A nanobody against a Pseudogymnoascus PPPDE domain protein

The target, a PPPDE domain-containing protein from an unclassified Pseudogymnoascus: MPRLYIAMYEAGTGNYEHWALCLDDGGGVPTIFEVSGEHGTFEKSAVQDEPRNRLRHKRNIAVGEVNERDIPELLKVIDDAKVDNDTTEWNCQDYVIEILERFTRSASLTRTTRSTNGA

The starting nanobody: QVQLVESGGGLVQPGGSLRLSCAASRSIDDVIVAGWYRQAPGKERESVASHIRLGILDYADSVKGRFTISRDNAKNTVYLQMNSLKPEDTAVYYCTTKARGSSRTSWGQGTQVTVSS

This is the structural model for those sequences.
């Protein structure tokens, strides 16, 4: 089952932890979805890489398992996700949470640590 | 910003239970991370438990299976249920919240938990 998790990185100069949304489909290298940059200049990316090997990696937080049939919808939600460079304090954590909230409105996650009804 | 007030700490025997509460001065509906940290004498502050939006939970390995974080948005309160307490859990426990669209984490003043016979 494809697994969805949050990779957390210790703060650099921004004084907040960096978050990235990660999808591991069991095929080897996870895909990392994130925004990078600073307030007002964030750019989104999707990169295949091992999040634990990137500088300042702190921990991974399990989100849940995604049914393979829902992966196309997850990818569409991520592709459609907006980067808010107009709101001063919006950051990488909002990006991750907004994706997860939108995805759970239209699909199910199977969680290992709680139950959720989605949006 | 939001003020956080912890309560429910105290002295308890090993194997006992305590429930910590953290009352927020305003709505926590927009909080994307609520958490508990602890600091024992002579040690660095460490994360104990986090409750992320959508019910995503994260625990330190040392408390997994014994502690449970939860939140009640209607009461603007975050909880930490601590079971099977050990002397090593003795610390000041701090509540934290991070709201959507904020770069800052809010911290409470802390509540003492002492596990001793």
């Amino acid at each position: 089952m494809p697994r969805l998790y949050i990779a957390m990185y210790e703060a650099g100069t921004g004084n907040y932890e960096h978050w990235a949304l990660c999808l591991d489909d069991g095929g080897g290298v996870p895909t990392i979805f994130e925004v990078s940059g600073e307030h007002g200049t964030f750019e989104k990316s999707a990169v295949q890489d091992e999040p634990r090997n990137r500088l300042r990696h702190k921990r991974n937080i399990a989100v849940g398992e995604v049914n393979e049939r829902d992966i196309p919808e997850l990818l569409k939600v991520i592709d459609d996700a907006k980067v808010d460079n107009d709101t001063t304090e919006w950051n990488c954590q909002d990006y991750v949470i907004e994706i997860l909230e939108r995805f759970t409105r239209s699909a199910s996650l199977t969680r290992t640590t709680r139950s959720t009804n989605g949006a | 910003q939001v003020q956080l007030v912890e309560s429910g700490g105290g002295l308890v025997q090993p194997g006992g239970s305590l429930r910590l509460s953290c009352a927020a001065s305003r709505s926590i509906d927009d909080v994307i991370v609520a958490g508990w940290y602890r600091q024992a004498p002579g040690k660095e502050r460490e994360s104990v438990a986090s409750h992320i939006r959508l019910g995503i939970l994260d625990y330190a390995d040392s408390v997994k299976g014994r502690f449970t974080i939860s939140r009640d948005n209607a009461k603007n309160t975050v909880y930490l249920q601590m079971n099977s307490l050990k002397p090593e859990d003795t610390a000041v426990y701090y509540c934290t919240t991070k709201a959507r669209g904020s770069s800052r984490t809010s911290w409470g003043q802390g509540t003492q938990v002492t596990v001793s016979s």

The site combines a helical stretch (Q93 to T104), strand residues (W19, R59, I61, V63) and loops (around Y16 and from T87 to N91). Numbering is sequential along each chain, with no antibody scheme applied. All mutations are in the nanobody, and each step is compared with the template, the best design so far. Structures and binding outcomes are predictions, untested by experiment.

1. R53→K in CDR2 comes with S103→T in CDR3. R53 lies against target I97 and forms a salt bridge with target E101, while S103 touches target Y16 and hydrogen-bonds to target H39. Predicted affinity rises, and both mutations enter the template. K53 keeps the bridge, T103 trades H39 for a backbone hydrogen bond to target E89, and binder S102 gains one to target N91. CDR3 may be better seated, but neither mutation can be credited alone.

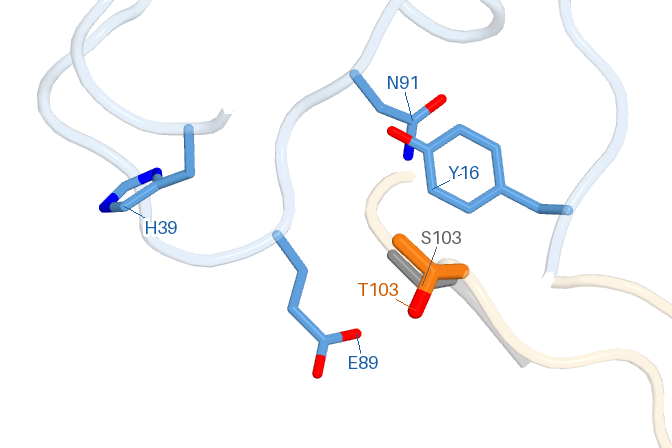
S103→T with target Y16, H39, E89 and N91; in close-ups the old side chain is gray, the new one orange and the target blue. Dashes in these pictures mark polar contacts in a single prediction; the text goes by what most predictions agree on, which may be fewer bonds.

2. R100→G replaces a CDR3 arginine that pairs with target E101. Computed binding goes down. Glycine only grazes target D94, and the lost positive charge beside an acidic helix is the likely cost.

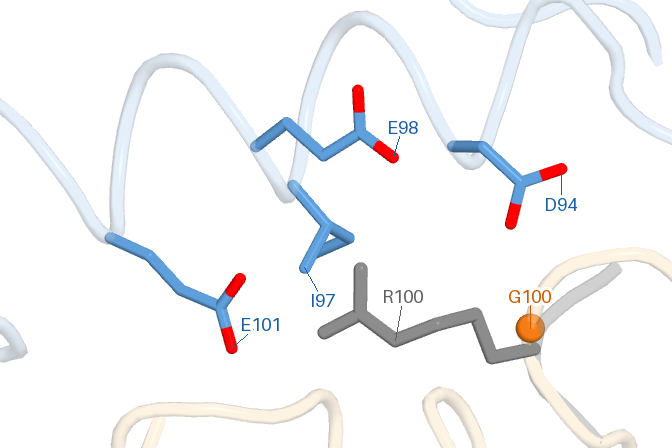
R100→G with target D94, I97, E98 and E101.

3. G55→D alters a CDR2 glycine in faint contact with target R111. The mutation is predicted to stabilize the complex and is kept. D55 is equally loose against R111, though binder K53 now rests on target I97. Distant charge attraction or a shift of the loop may help, but the contacts give no firm explanation.

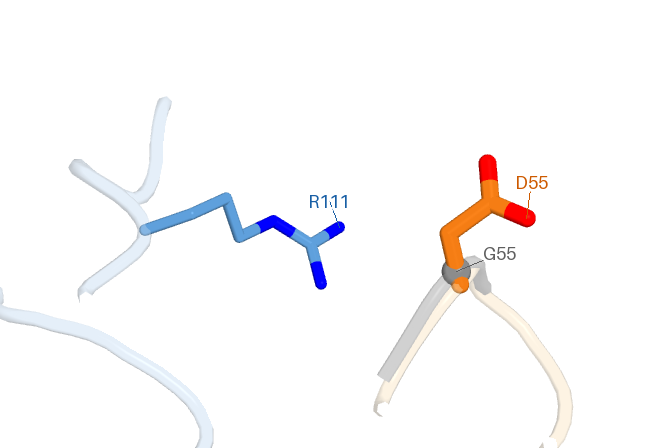
G55→D with target R111.

4. I32→G removes a CDR1 side chain that sits on target I97. Predicted affinity falls sharply. Glycine scarcely reaches I97, and binder S102 loses its bond to target N91. The isoleucine probably both covers a hydrophobic spot and supports CDR3.

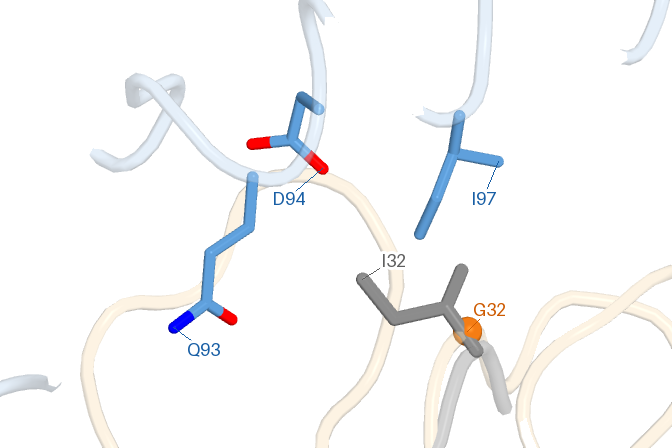
I32→G with target Q93, D94 and I97.

5. I56→T in CDR2 is paired with G101→E in CDR3. I56 contacts target V63, and G101 makes a backbone hydrogen bond to target D94. The pair is computed to be unfavorable. Both contacts survive, T56 bonds to target R111, and binder R100 gains salt bridges to target D94 and E98. The new glutamate touches target T87 and W90 but lies near target D84 and E98. Repulsion is plausible, although the less hydrophobic T56 may share the blame.

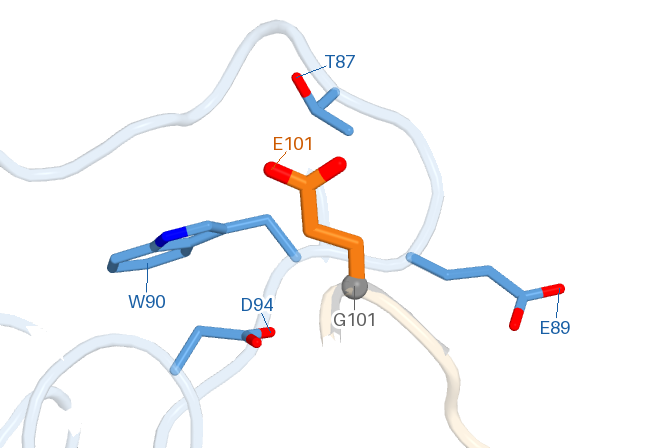
G101→E with target T87, E89, W90 and D94.

6. I56→N and D58→M change CDR2 together. I56 covers target V63, while D58 touches target I61 and pairs with target R59. The variant is expected to be a far weaker binder. It cannot be placed on the target reliably, so no new contacts can be read. Losing nonpolar contact and a salt bridge together could be responsible.

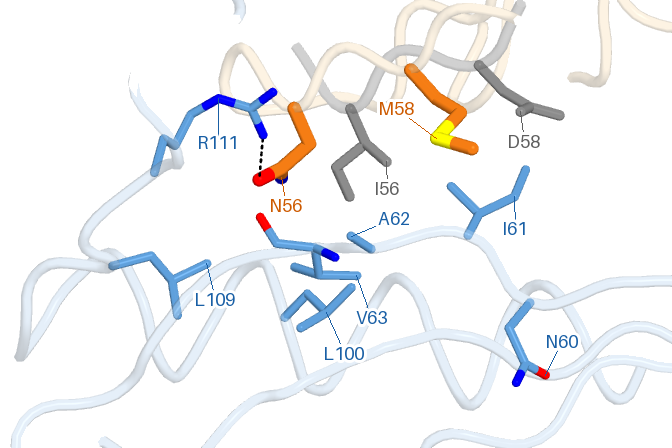
I56→N and D58→M with target I61, A62, V63, L100 and R111.

7. R100→S puts a small polar residue in place of the arginine bridging to target E101. Computed binding drops. Serine hydrogen-bonds to target D94, and binder K53 settles against E101, but these apparently cannot replace the ion pair. Together with step 2, this suggests a need for length and positive charge.

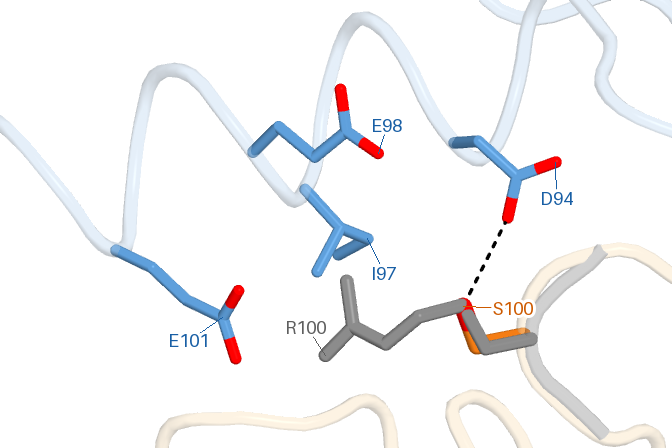
R100→S with target D94, I97, E98 and E101.

8. R104→T shortens a CDR3 residue that brushes target E89. Predicted affinity is essentially unchanged, and the template stays. Threonine finds no lasting partner, so the arginine seems to contribute little.

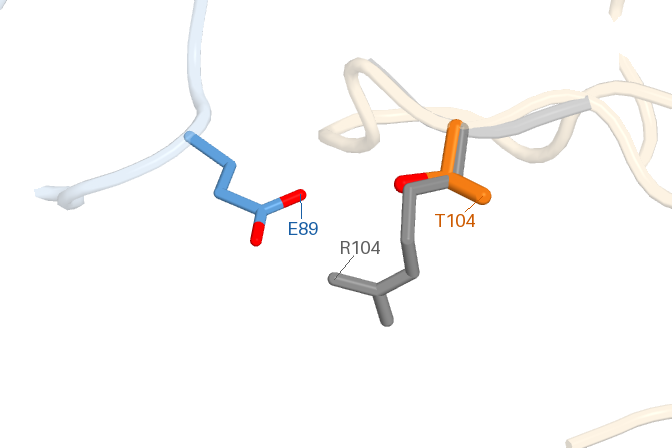
R104→T with target E89.

9. L57→G removes a CDR2 leucine in marginal contact with target I61. This is predicted to destabilize the complex. Glycine skims I61 and target T113 to S115, and binder D55 hydrogen-bonds to S115. The contacts do not explain the loss; leucine may help hold the loop in shape.

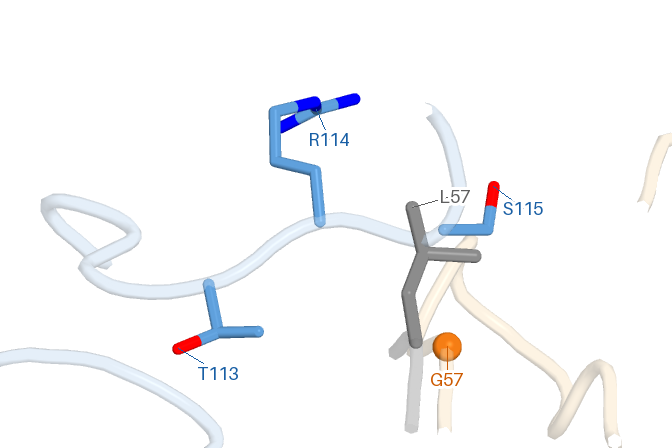
L57→G with target T113, R114 and S115.

10. G101→N adds a side chain to the CDR3 residue whose backbone bonds to target D94. Computed binding goes up, and the variant becomes the template. N101 keeps that bond and leans on target T87, while binder T103 gains a further hydrogen bond to target E89. A modest neutral amide may fill the space without adding charge to an acidic region.

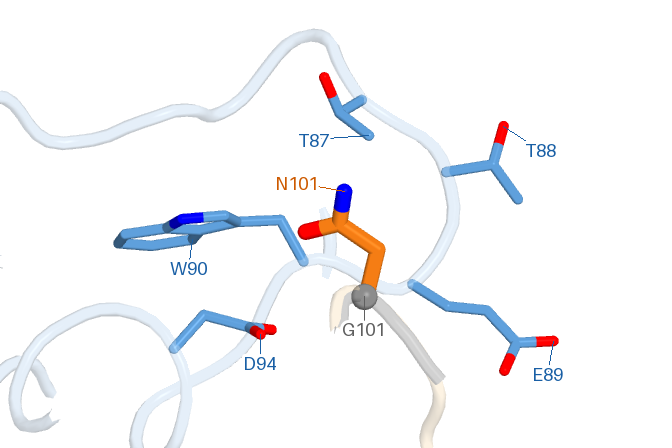
G101→N with target T87, E89, W90 and D94.

11. D58→G removes the CDR2 aspartate that pairs with target R59 and touches target I61. Predicted affinity holds level, and the mutation is not kept. The bridge disappears, but binder K98 meets target Y16 and binder T105 bonds to the backbone of target N15. The bridge thus looks dispensable or compensated, and its loss alone is unlikely to explain step 6.

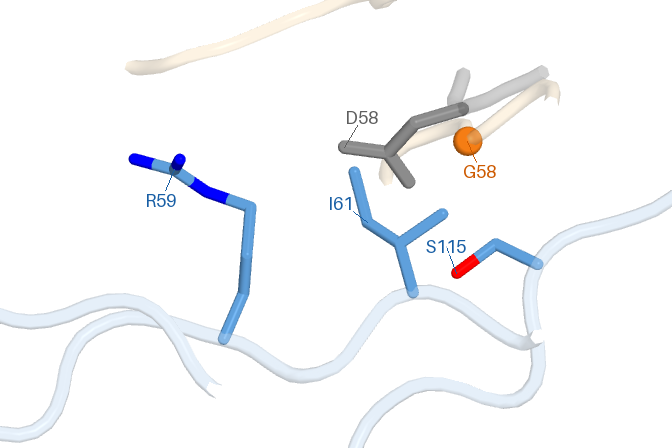
D58→G with target R59, I61 and S115.

12. R104→F replaces the CDR3 arginine, which in this template forms a salt bridge with target E89. The mutation is computed to be neutral, leaving the template as it is. Phenylalanine hardly meets E89. The bridge may be worth little because it is exposed to water.

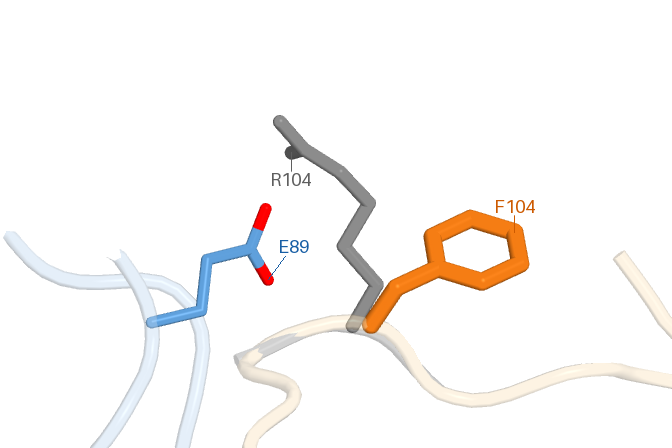
R104→F with target E89.

13. L54→D introduces charge where a CDR2 leucine nestles against target L100 and E101. Predicted affinity falls. Aspartate keeps no stable contact, probably because a short acidic group suits neither the leucine nor the glutamate opposite.

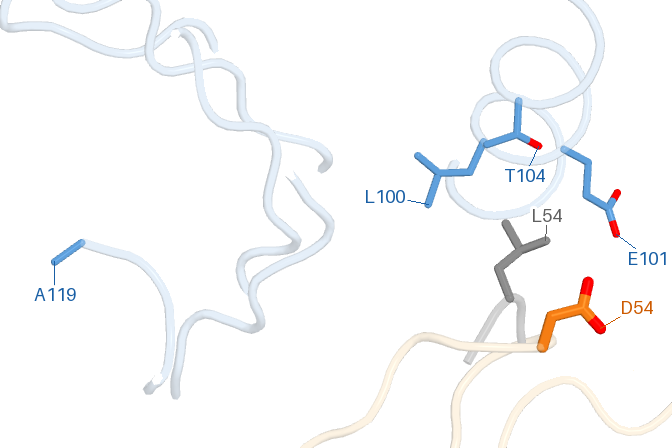
L54→D with target L100, E101 and T104.

14. L54→T is combined with N101→I. L54 rests on target L100 and E101, and N101 touches target T87 and bonds through its backbone to target D94. The combination is expected to be a weaker binder. T54 loses L100, and binder K53 leaves target I97. I101 keeps the old contacts and adds target E89 and W90, while binder R100 engages target D94 and E98. Poorer packing in CDR2 may outweigh these gains, but the mutations are not separated.

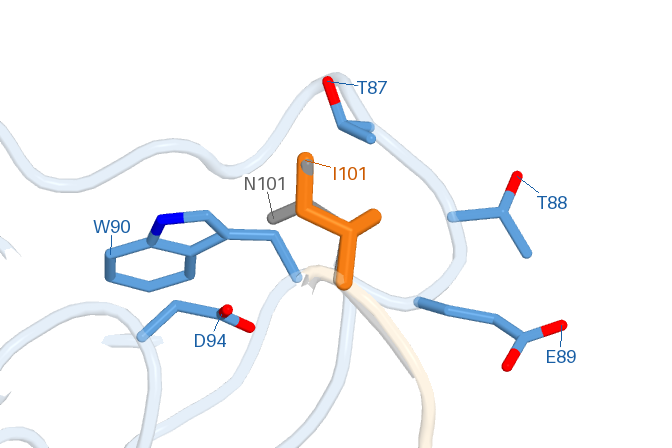
N101→I with target T87, E89, W90 and D94.

15. D55→W enlarges a CDR2 residue that now has no persistent target contact. Computed binding declines. Tryptophan spreads over target V63, T104, R111 and R114 and hydrogen-bonds to the V63 backbone. The added contacts do not account for the result; the bulk may strain the loop, or the negative charge may be missed.

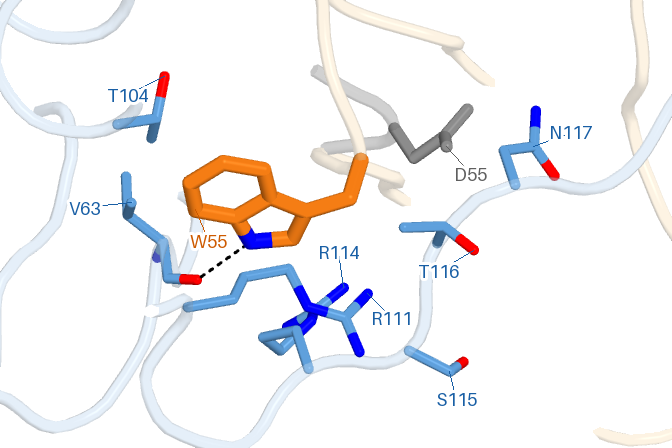
D55→W with target V63, T104, R111 and R114.

16. K98→R exchanges a CDR3 lysine that lies along target Q93 and hydrogen-bonds to it. Predicted affinity stays about the same, and lysine is retained. Arginine preserves the bond, and binder T103 gains contact with target N91. Either long hydrogen-bond donor appears to serve.

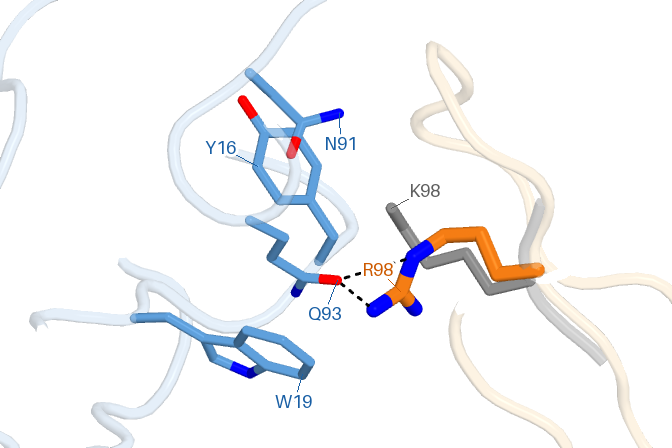
K98→R with target Y16, W19, N91 and Q93.

17. L54→F places an aromatic ring at the CDR2 position facing target L100 and E101. The mutation is computed to be unfavorable. F54 keeps both contacts and adds target I97, and binder R100 gains bridges to target D94 and E98. Since aspartate also fares worse, the position may need leucine's shape as well as its hydrophobicity.

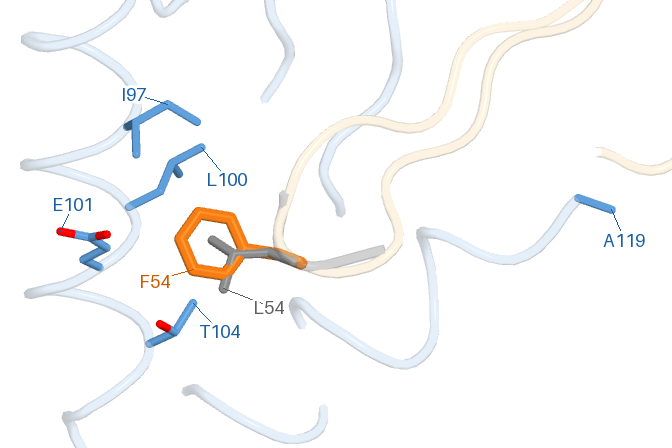
L54→F with target I97, L100, E101 and T104.

The best design is the template from step 10, carrying R53→K, G55→D, G101→N and S103→T. Its interface is modelled with confidence, and it is expected to be a much stronger binder than the start.

Its sequence: QVQLVESGGGLVQPGGSLRLSCAASRSIDDVIVAGWYRQAPGKERESVASHIKLDILDYADSVKGRFTISRDNAKNTVYLQMNSLKPEDTAVYYCTTKARNSTRTSWGQGTQVTVSS

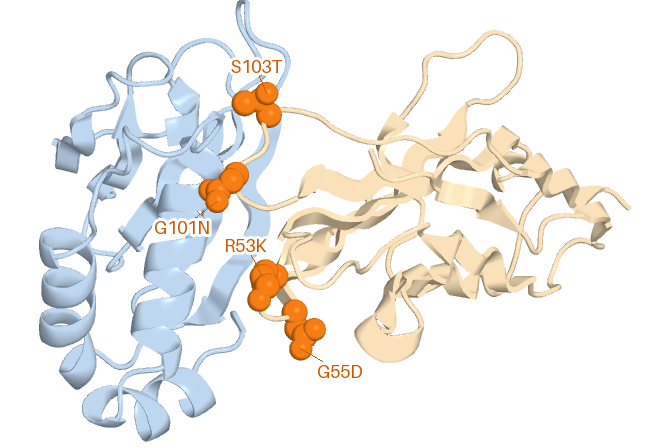
The final complex, with the target pale blue, the binder pale orange and side chains that differ from the start as orange spheres.

The predictions favor aliphatic side chains on the target's nonpolar patches: binder I32 on I97, L54 on L100 and, less certainly, I56 on V63. Binder V33 and I52 cover target W19 but are never varied. Target E101 is best met by positive charge, supplied by binder K53 and R100. Near the target loop from T87 to N91, the favored residues are neutral and polar, with asparagine at binder position 101 and, perhaps, threonine at 103, alongside backbone hydrogen bonds to target E89, N91 and D94. Aspartate is preferred at binder position 55, lysine or arginine suits 98, and 58 and 104 tolerate the single mutations tried.

The predictions argue against glycine at binder positions 32 and 57, small neutral residues at 100, an acid or a ring at 54, tryptophan at 55 and possibly an acid at 101. Extra contacts alone are a poor guide, since several variants gain them and still lose predicted affinity.